# Designing a nanobody against an HdeA/HdeB family protein

The target is a bacterial protein of the HdeA/HdeB family, a group known for chaperones that protect other proteins from acid. The site is mostly helical and mixes aromatic side chains with charged ones.

Target sequence: MKSKILTGLLLAAISLPAYTATVRMMGAGNVTCKEWTQLRTSMEYFSVGNWVLGFLSSTAWNTGKDILSAKKADTLFGAVDEFCSKETDQSIADAAVELADQLLDKASTQ

The starting binder is a 117-residue nanobody: QVQLQESGGGLVQAGGSLRLSCKASGITLSDYLTTWYRQAPGKERELVALIYSDGKTLTVDSVKGRFTISRDNVQNTVYLEMNNLKPEDTAVYYCNAEDLDRRTQYWGQGTQVTVSS

A model of the two together, with the target as the first chain:
Amino acid sequence: MKSKILTGLLLAAISLPAYTATVRMMGAGNVTCKEWTQLRTSMEYFSVGNWVLGFLSSTAWNTGKDILSAKKADTLFGAVDEFCSKETDQSIADAAVELADQLLDKASTQ
Amino acid sequence: QVQLQESGGGLVQAGGSLRLSCKASGITLSDYLTTWYRQAPGKERELVALIYSDGKTLTVDSVKGRFTISRDNVQNTVYLEMNNLKPEDTAVYYCNAEDLDRRTQYWGQGTQVTVSS
């Protein structure tokens, strides 16, 4: 009569976890890198570019790290262009996340 | 008064070369994104090459390896070196300088490039 068996099945380790690196993105951040490249060549990218700048500004505000100090918008868009040249099926939000991580990492090392 | 003045266009045989210049006054091009666009008759204007304020460049695939954009900060001039020209490169070429933070931009008047076969 021991009723605790067993079950070992229950390890529901609900590790909710790593998806915290994956969050819902809204608006122009869902534009694909392929679309971004076309918008860049036709000069219709301002709305999407402003989404990227807003994302990075919010990153600076939330972390308290002034990662945009002395940056010009065109060089930030250059980083998006470089990401998108290699990752044509990814989104602008993916590019912005990668750029934010790089800028935060540089702030940490000095 | 901000002005961008293009020069260096002309008529050239296919396979030939030209160098376009975009000289600026009233702004310092190293503070701007500078872009060469071209527009062929009856077509939409299209980007050809750009140079960022930090000096990095981007060139579209259709002219990659043939066209090179560069900037001379002392002369406050951006260049487009065009080699191995083809008839499909025939267009008016425009220089544009943008300050994306203030959403201001300036255009040159254009220079005609005609490539005969």

Residues are numbered sequentially along each chain, without an antibody numbering scheme. All structures and binding effects here are model predictions, not experimental results. Each trial edits the best binder so far, called the template, and is compared with it.

## CDR2 and its neighbours

The binder's Y52, in CDR2, hydrogen bonds to target R40 and D81 and rests against target D74 and G78. What does Y52->R do? Predicted affinity is lower, and the model cannot place the binder reliably. Arginine might seem to suit two aspartates, but it probably loses the ring's flat fit and brings positive charge close to target R40.

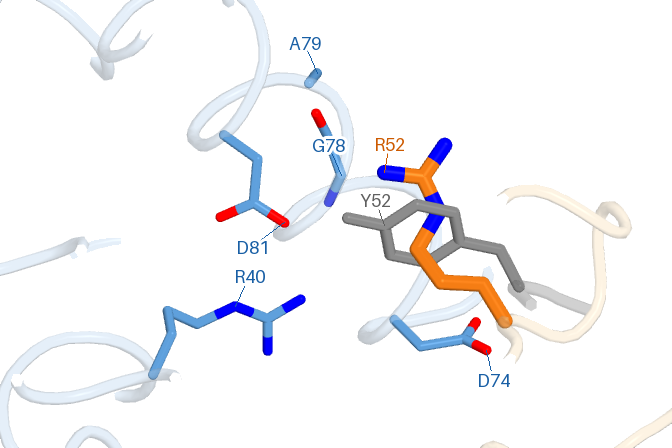
Y52->R beside target R40, D74, G78 and D81, with the old side chain gray, the new one orange and target residues blue. Throughout, dashed lines are the polar contacts of just the one model drawn; the text goes by what most predictions agree on, which may be fewer bonds.

The binder's D54 lies against target T75. What if D54->H accompanies Y52->R? Computed binding goes down sharply, with no dependable pose. The drop exceeds that for arginine alone, suggesting that histidine adds a cost of its own.

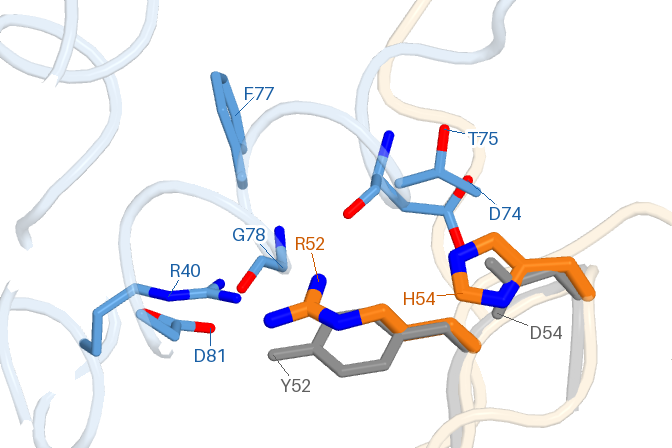
Y52->R and D54->H, laid onto the template's pose, near target R40, D74, T75 and D81.

How does D54->S fare alone, putting a smaller, neutral group beside target T75? It comes out behind in the prediction, and its placement is uncertain. The aspartate may help shape CDR2, since its modest contact hardly explains the loss.

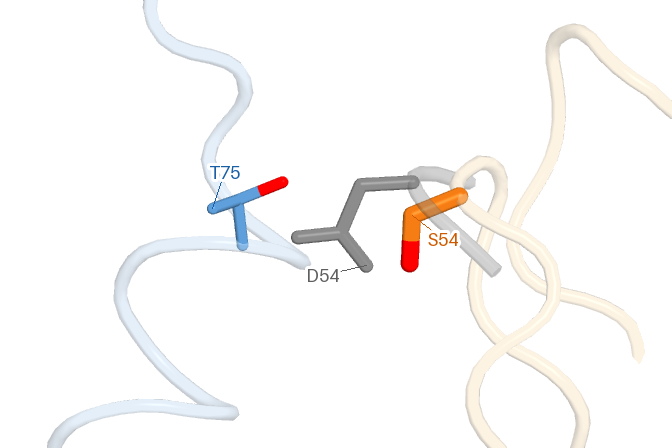
D54->S next to target T75.

In CDR1, D31 grazes target K72 and L33 leans on target D74. What follows from D31->Y and L33->F together with Y52->V, at the tyrosine that bonds to target R40 and D81? The variant is predicted to bind much worse and has no settled pose. Valine cannot make those hydrogen bonds, though any of the three edits could contribute.

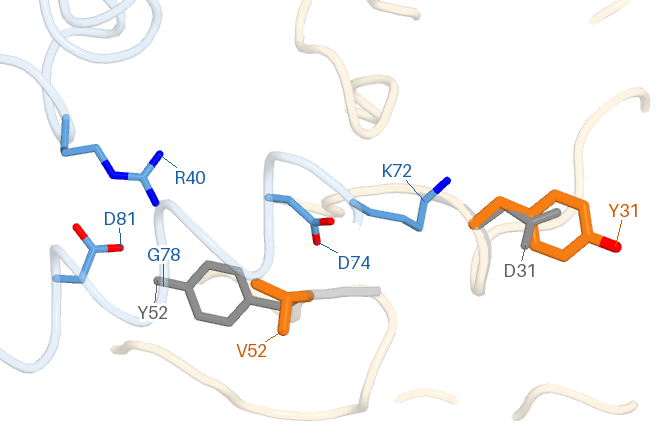
Y52->V and D31->Y, laid onto the template's pose, near target R40, K72, D74 and D81.

## CDR3 and the loops beside it

The binder's R102, in CDR3, makes no lasting contact with the target. What happens with R102->T? Predicted affinity is higher, and this variant becomes the template. Threonine makes no lasting contact either. Elsewhere, binder Y52 gains packing against target F77 and D81, binder K56 forms a salt bridge with target E82, and binder E98 loses its hydrogen bond to target Y45. The benefit seems indirect, perhaps through the way the loop settles.

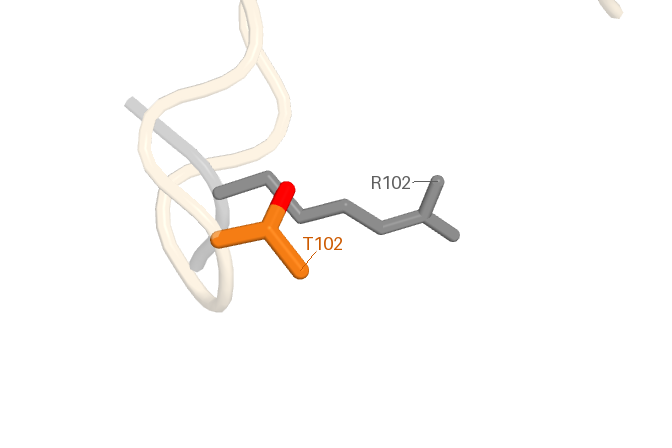
R102->T, with no target residue close enough to be drawn.

The binder's L100 now nestles among target F46, A73, D74 and F77. What is the effect of L100->D? Computed binding falls steeply, and no reliable pose emerges. In this template, the likely cost is placing a charge beside aromatic rings and an aspartate without enough polar support.

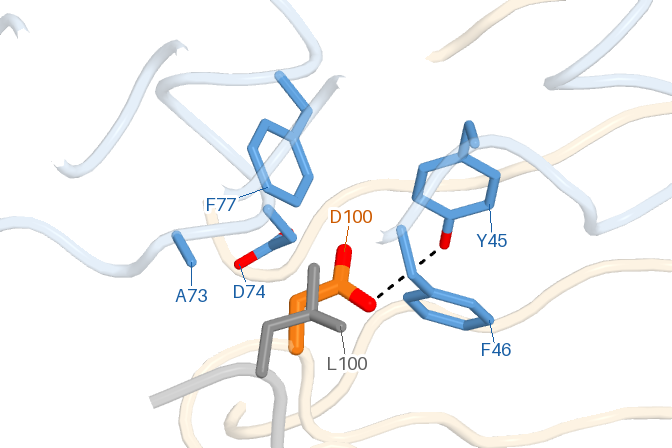
L100->D among target Y45, F46, A73, D74 and F77.

Binder K56 pairs with target E82, while E98 and R103 only brush target F46 and N50, respectively. Where do K56->F, E98->S and R103->Q lead? The combination comes out far behind in the prediction, with its docking unresolved. Phenylalanine cannot keep the salt bridge, a plausible cause that this trial does not isolate.

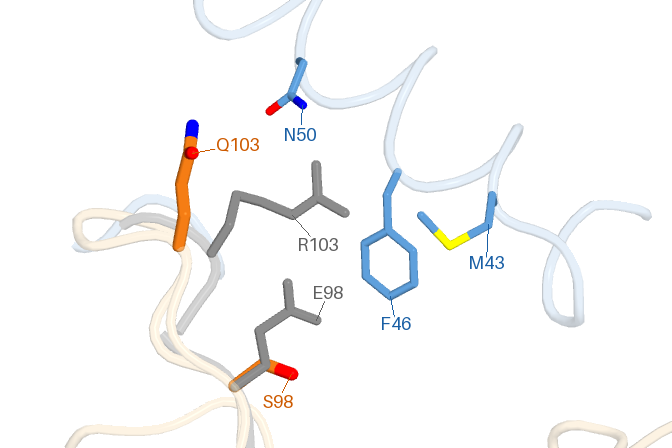
E98->S and R103->Q, laid onto the template's pose, near target M43, F46 and N50.

Binder L33 touches target F46 and D74. Y52 lies across target D74, F77, G78 and D81, hydrogen bonding to the last, and R103 skims target N50. How about L33->F, Y52->F and R103->L? Predicted affinity is much lower, and the pose is uncertain. The missing tyrosine hydroxyl and extra bulk at 33 are both suspects.

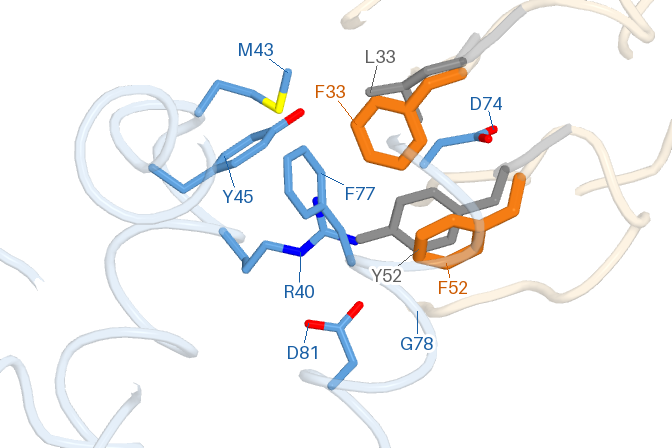
Y52->F and L33->F near target Y45, D74, F77, G78 and D81.

The binder's D99 forms a salt bridge with target K72. What does D99->G bring? This variant is predicted to bind far worse, and the model finds no firm placement. Glycine removes the charge and may also loosen CDR3.

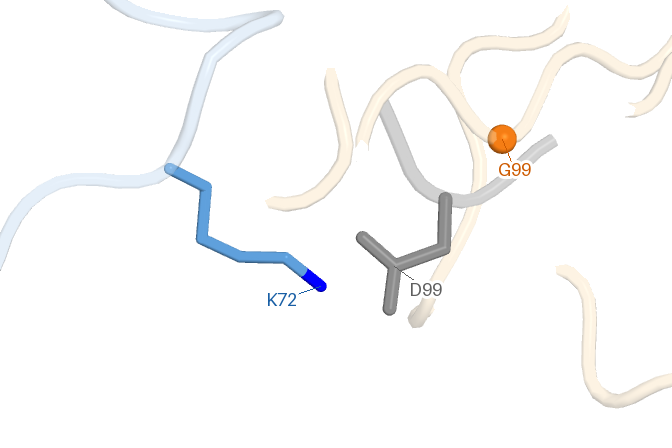
D99->G beside target K72.

## CDR1 beside target F46 and D74

How does the interface respond to L33->P, at the leucine touching target F46 and D74? Computed binding goes down. Proline keeps only the D74 contact. Binder E98 regains its bond to target Y45, but Y52 loses packing against target F77 and D81, and the binder's K56 salt bridge disappears. The shorter, rigid residue seems to shift the fit across several loops.

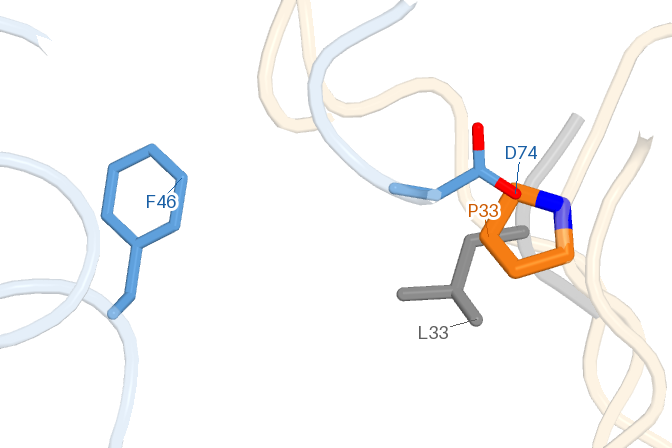
L33->P near target F46 and D74.

And L33->R, which puts a long, positive side chain at that same contact with target F46 and D74? Predicted affinity drops a long way, leaving no trustworthy pose. Despite the nearby aspartate, the space probably suits a medium-sized nonpolar group.

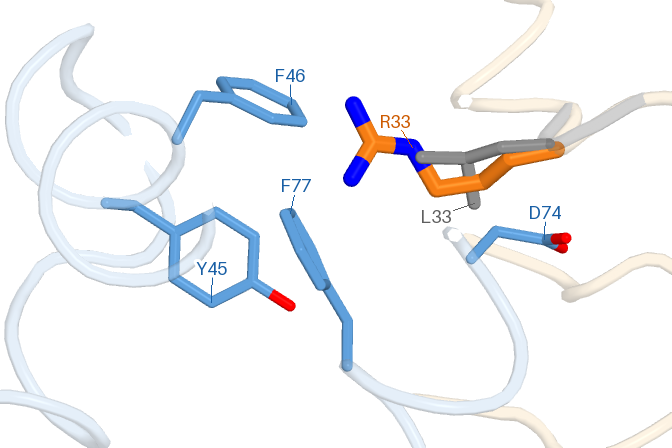
L33->R, laid onto the template's pose, near target Y45, F46, D74 and F77.

## CDR2 and CDR3 across the site

Binder S53 hydrogen bonds to target D74, through its backbone as well as its side chain. D54 touches target T75, and binder D101 pairs with target K72. What comes of S53->W, D54->R and D101->M? The design falls behind in the prediction and adopts a different pose. W53 meets target E98 and Q102, R54 forms a salt bridge with target D101, and M101 sits among target K71, L76, L99 and L103. These contacts apparently do not repay the loss of the original polar network.

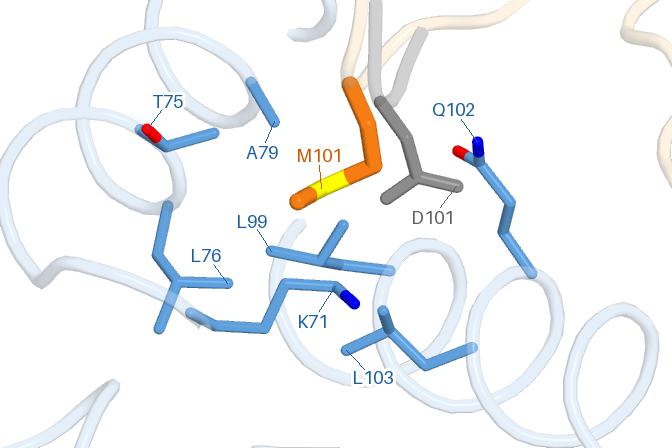
D101->M near target K71, L76, L99 and L103, with the old binder laid onto the new pose.

Binder Y52 bonds to target D81, L58 rests on target R40, and R103 just reaches target N50. What results from Y52->F, L58->Y and R103->I? Computed binding is far lower, without a convincing pose. Both variants carrying F52 fare badly, which points toward the hydroxyl, although both also put a nonpolar residue at 103.

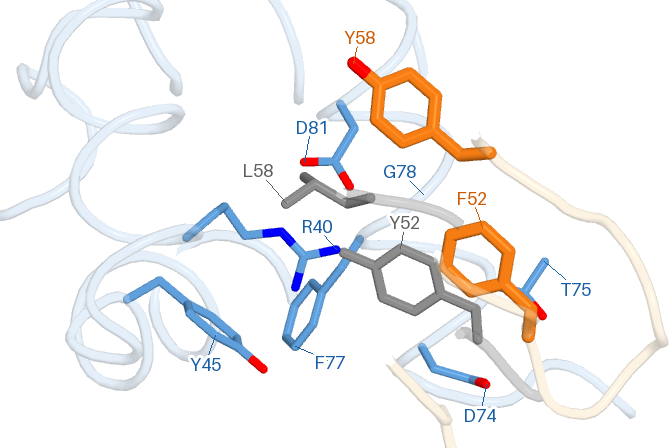
Y52->F and L58->Y near target R40, D74, F77, G78 and D81.

What does K56->I do alone, at the lysine paired with target E82? The binder is predicted to bind much worse and cannot be placed with confidence. As with phenylalanine, a nonpolar group replaces a charged one, so the lost salt bridge is a likely reason.

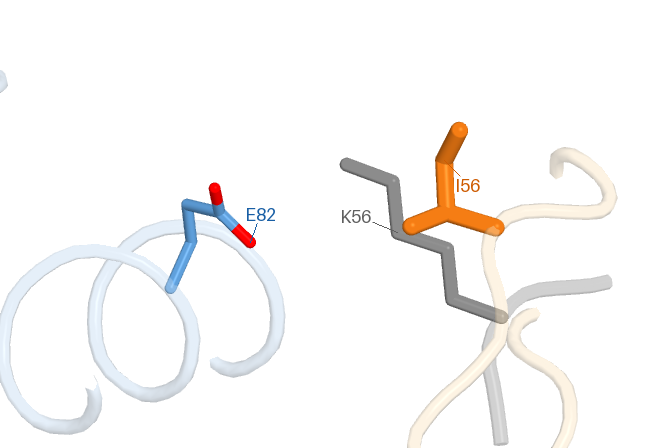
K56->I beside target E82.

How does L100->I compare with the leucine that contacts target F46, A73, D74 and F77? Predicted affinity is about the same, and the template stays. Isoleucine keeps all but F46, while binder Y52 loses packing against target D81 and L58 leaves target R40. Similar size and chemistry probably make the exchange tolerable.

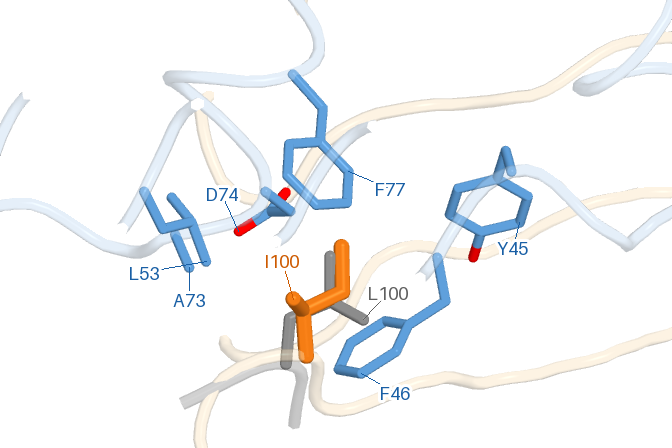
L100->I among target Y45, F46, A73, D74 and F77.

## Contacts spanning the binding face

Binder Y32 grazes target D74, L33 meets target F46 and D74, and D54 touches target T75. What happens with Y32->N, L33->G and D54->S? Computed binding goes down heavily, and the pose is unresolved. Serine at 54 was already unfavorable alone, and glycine probably leaves a gap where leucine sat.

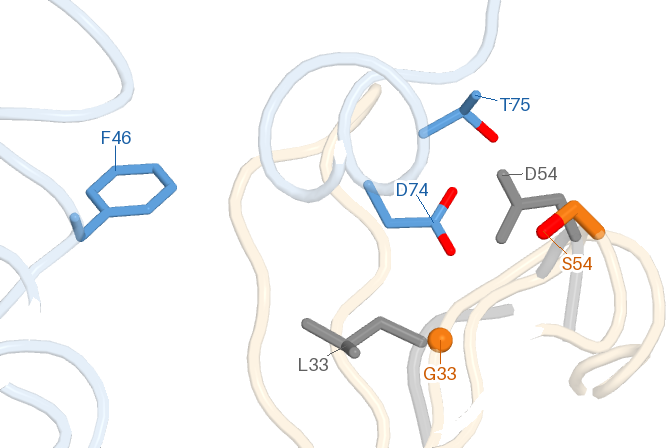
L33->G and D54->S near target F46, D74 and T75.

Binder L58 lies on target R40, and E98 has only a glancing contact with target F46. How do L58->Y and E98->S fare together? They come out ahead in the prediction, and both enter the template. Y58 keeps the R40 contact and hydrogen bonds to the backbone of target T37. S98 has no persistent contact, while binder D101 gains one with target A73. The new bond may help, but neither edit is tested alone. Their earlier appearances in weaker designs may reflect the edits that accompanied them.

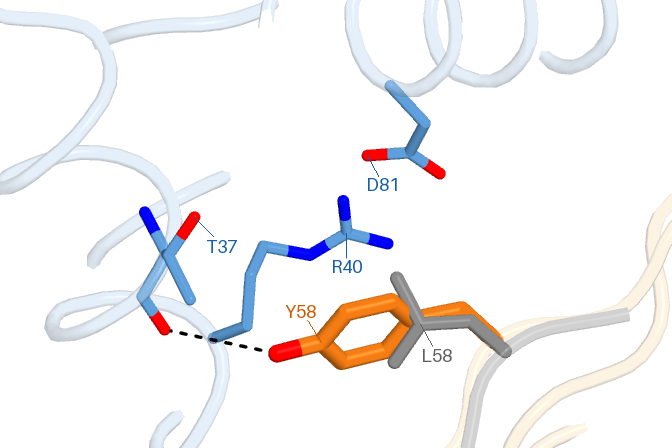
L58->Y near target T37, R40 and D81.

In this template, binder Y32 and R103 make no stable contact, while L100 sits among target F46, A73, D74 and F77. What do Y32->H, L100->D and R103->N produce? Predicted affinity is higher, and all three edits are kept. D100 hydrogen bonds to target Y45 and fits against it and target A73, D74 and F77. N103 touches target F46 and bonds to target N50, while H32 brushes target D74.

Elsewhere, binder S98 bonds to target Y45, Y37 bonds to the backbone of target R40, and Q105 reaches target M43. Binder L33 lets go of target F46, and L47 of target R40 and T41. Aspartate at 100 was strongly unfavorable alone, so its changed surroundings probably let it join a polar network. No single edit can take the credit.

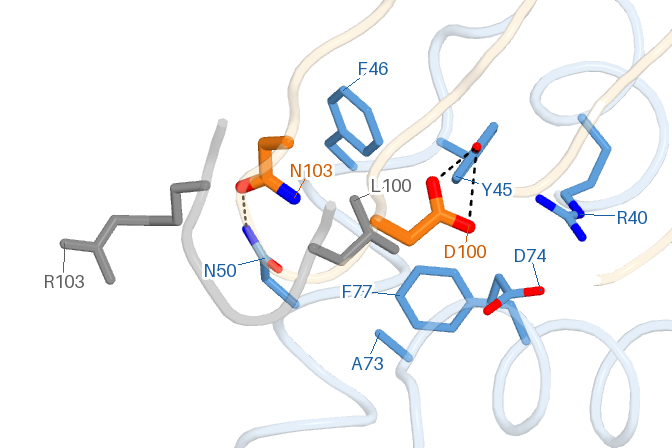
L100->D and R103->N near target Y45, F46, N50, D74 and F77.

## What the target asks of a binder

The best design carries Y32->H, L58->Y, E98->S, L100->D, R102->T and R103->N. It is predicted to bind far better than the start, with a confidently modelled interface.

Final sequence: QVQLQESGGGLVQAGGSLRLSCKASGITLSDHLTTWYRQAPGKERELVALIYSDGKTYTVDSVKGRFTISRDNVQNTVYLEMNNLKPEDTAVYYCNASDDDTNTQYWGQGTQVTVSS

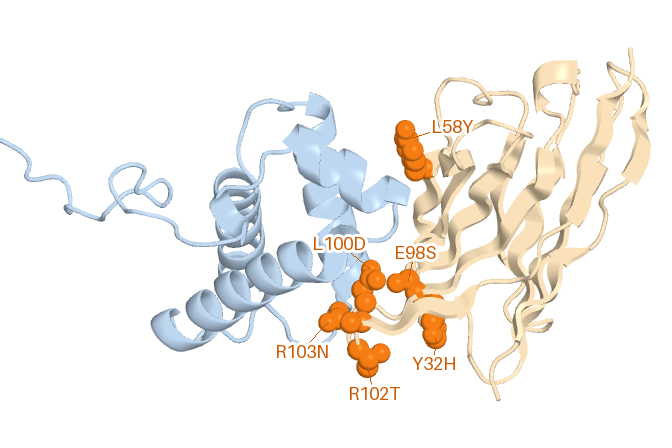
The final complex, with the target pale blue, the binder pale orange and side chains that differ from the start as orange spheres.

In CDR2, the predictions favor tyrosine at 52, lying on target G78 and bonding to target D81. They retain a small hydrogen-bonding serine at 53 for target D74 and aspartate at 54 beside target T75. In CDR1, position 33 suits a medium-sized nonpolar leucine.

In CDR3, the predictions favor a short polar group at 102 and a cooperating polar set: S98 and D100 for target Y45, D101 for target K72 and A73, and N103 for target F46 and N50. Leucine or isoleucine suits 100 in the earlier setting. Binder Y37, Q105 and W107 surround target M43.

The predictions argue against replacing binder Y52 or D54, putting proline or arginine at 33, or introducing D100 on its own. They also disfavor glycine at 99 and nonpolar residues at 56, even though neither position is among the main contacts of the final model.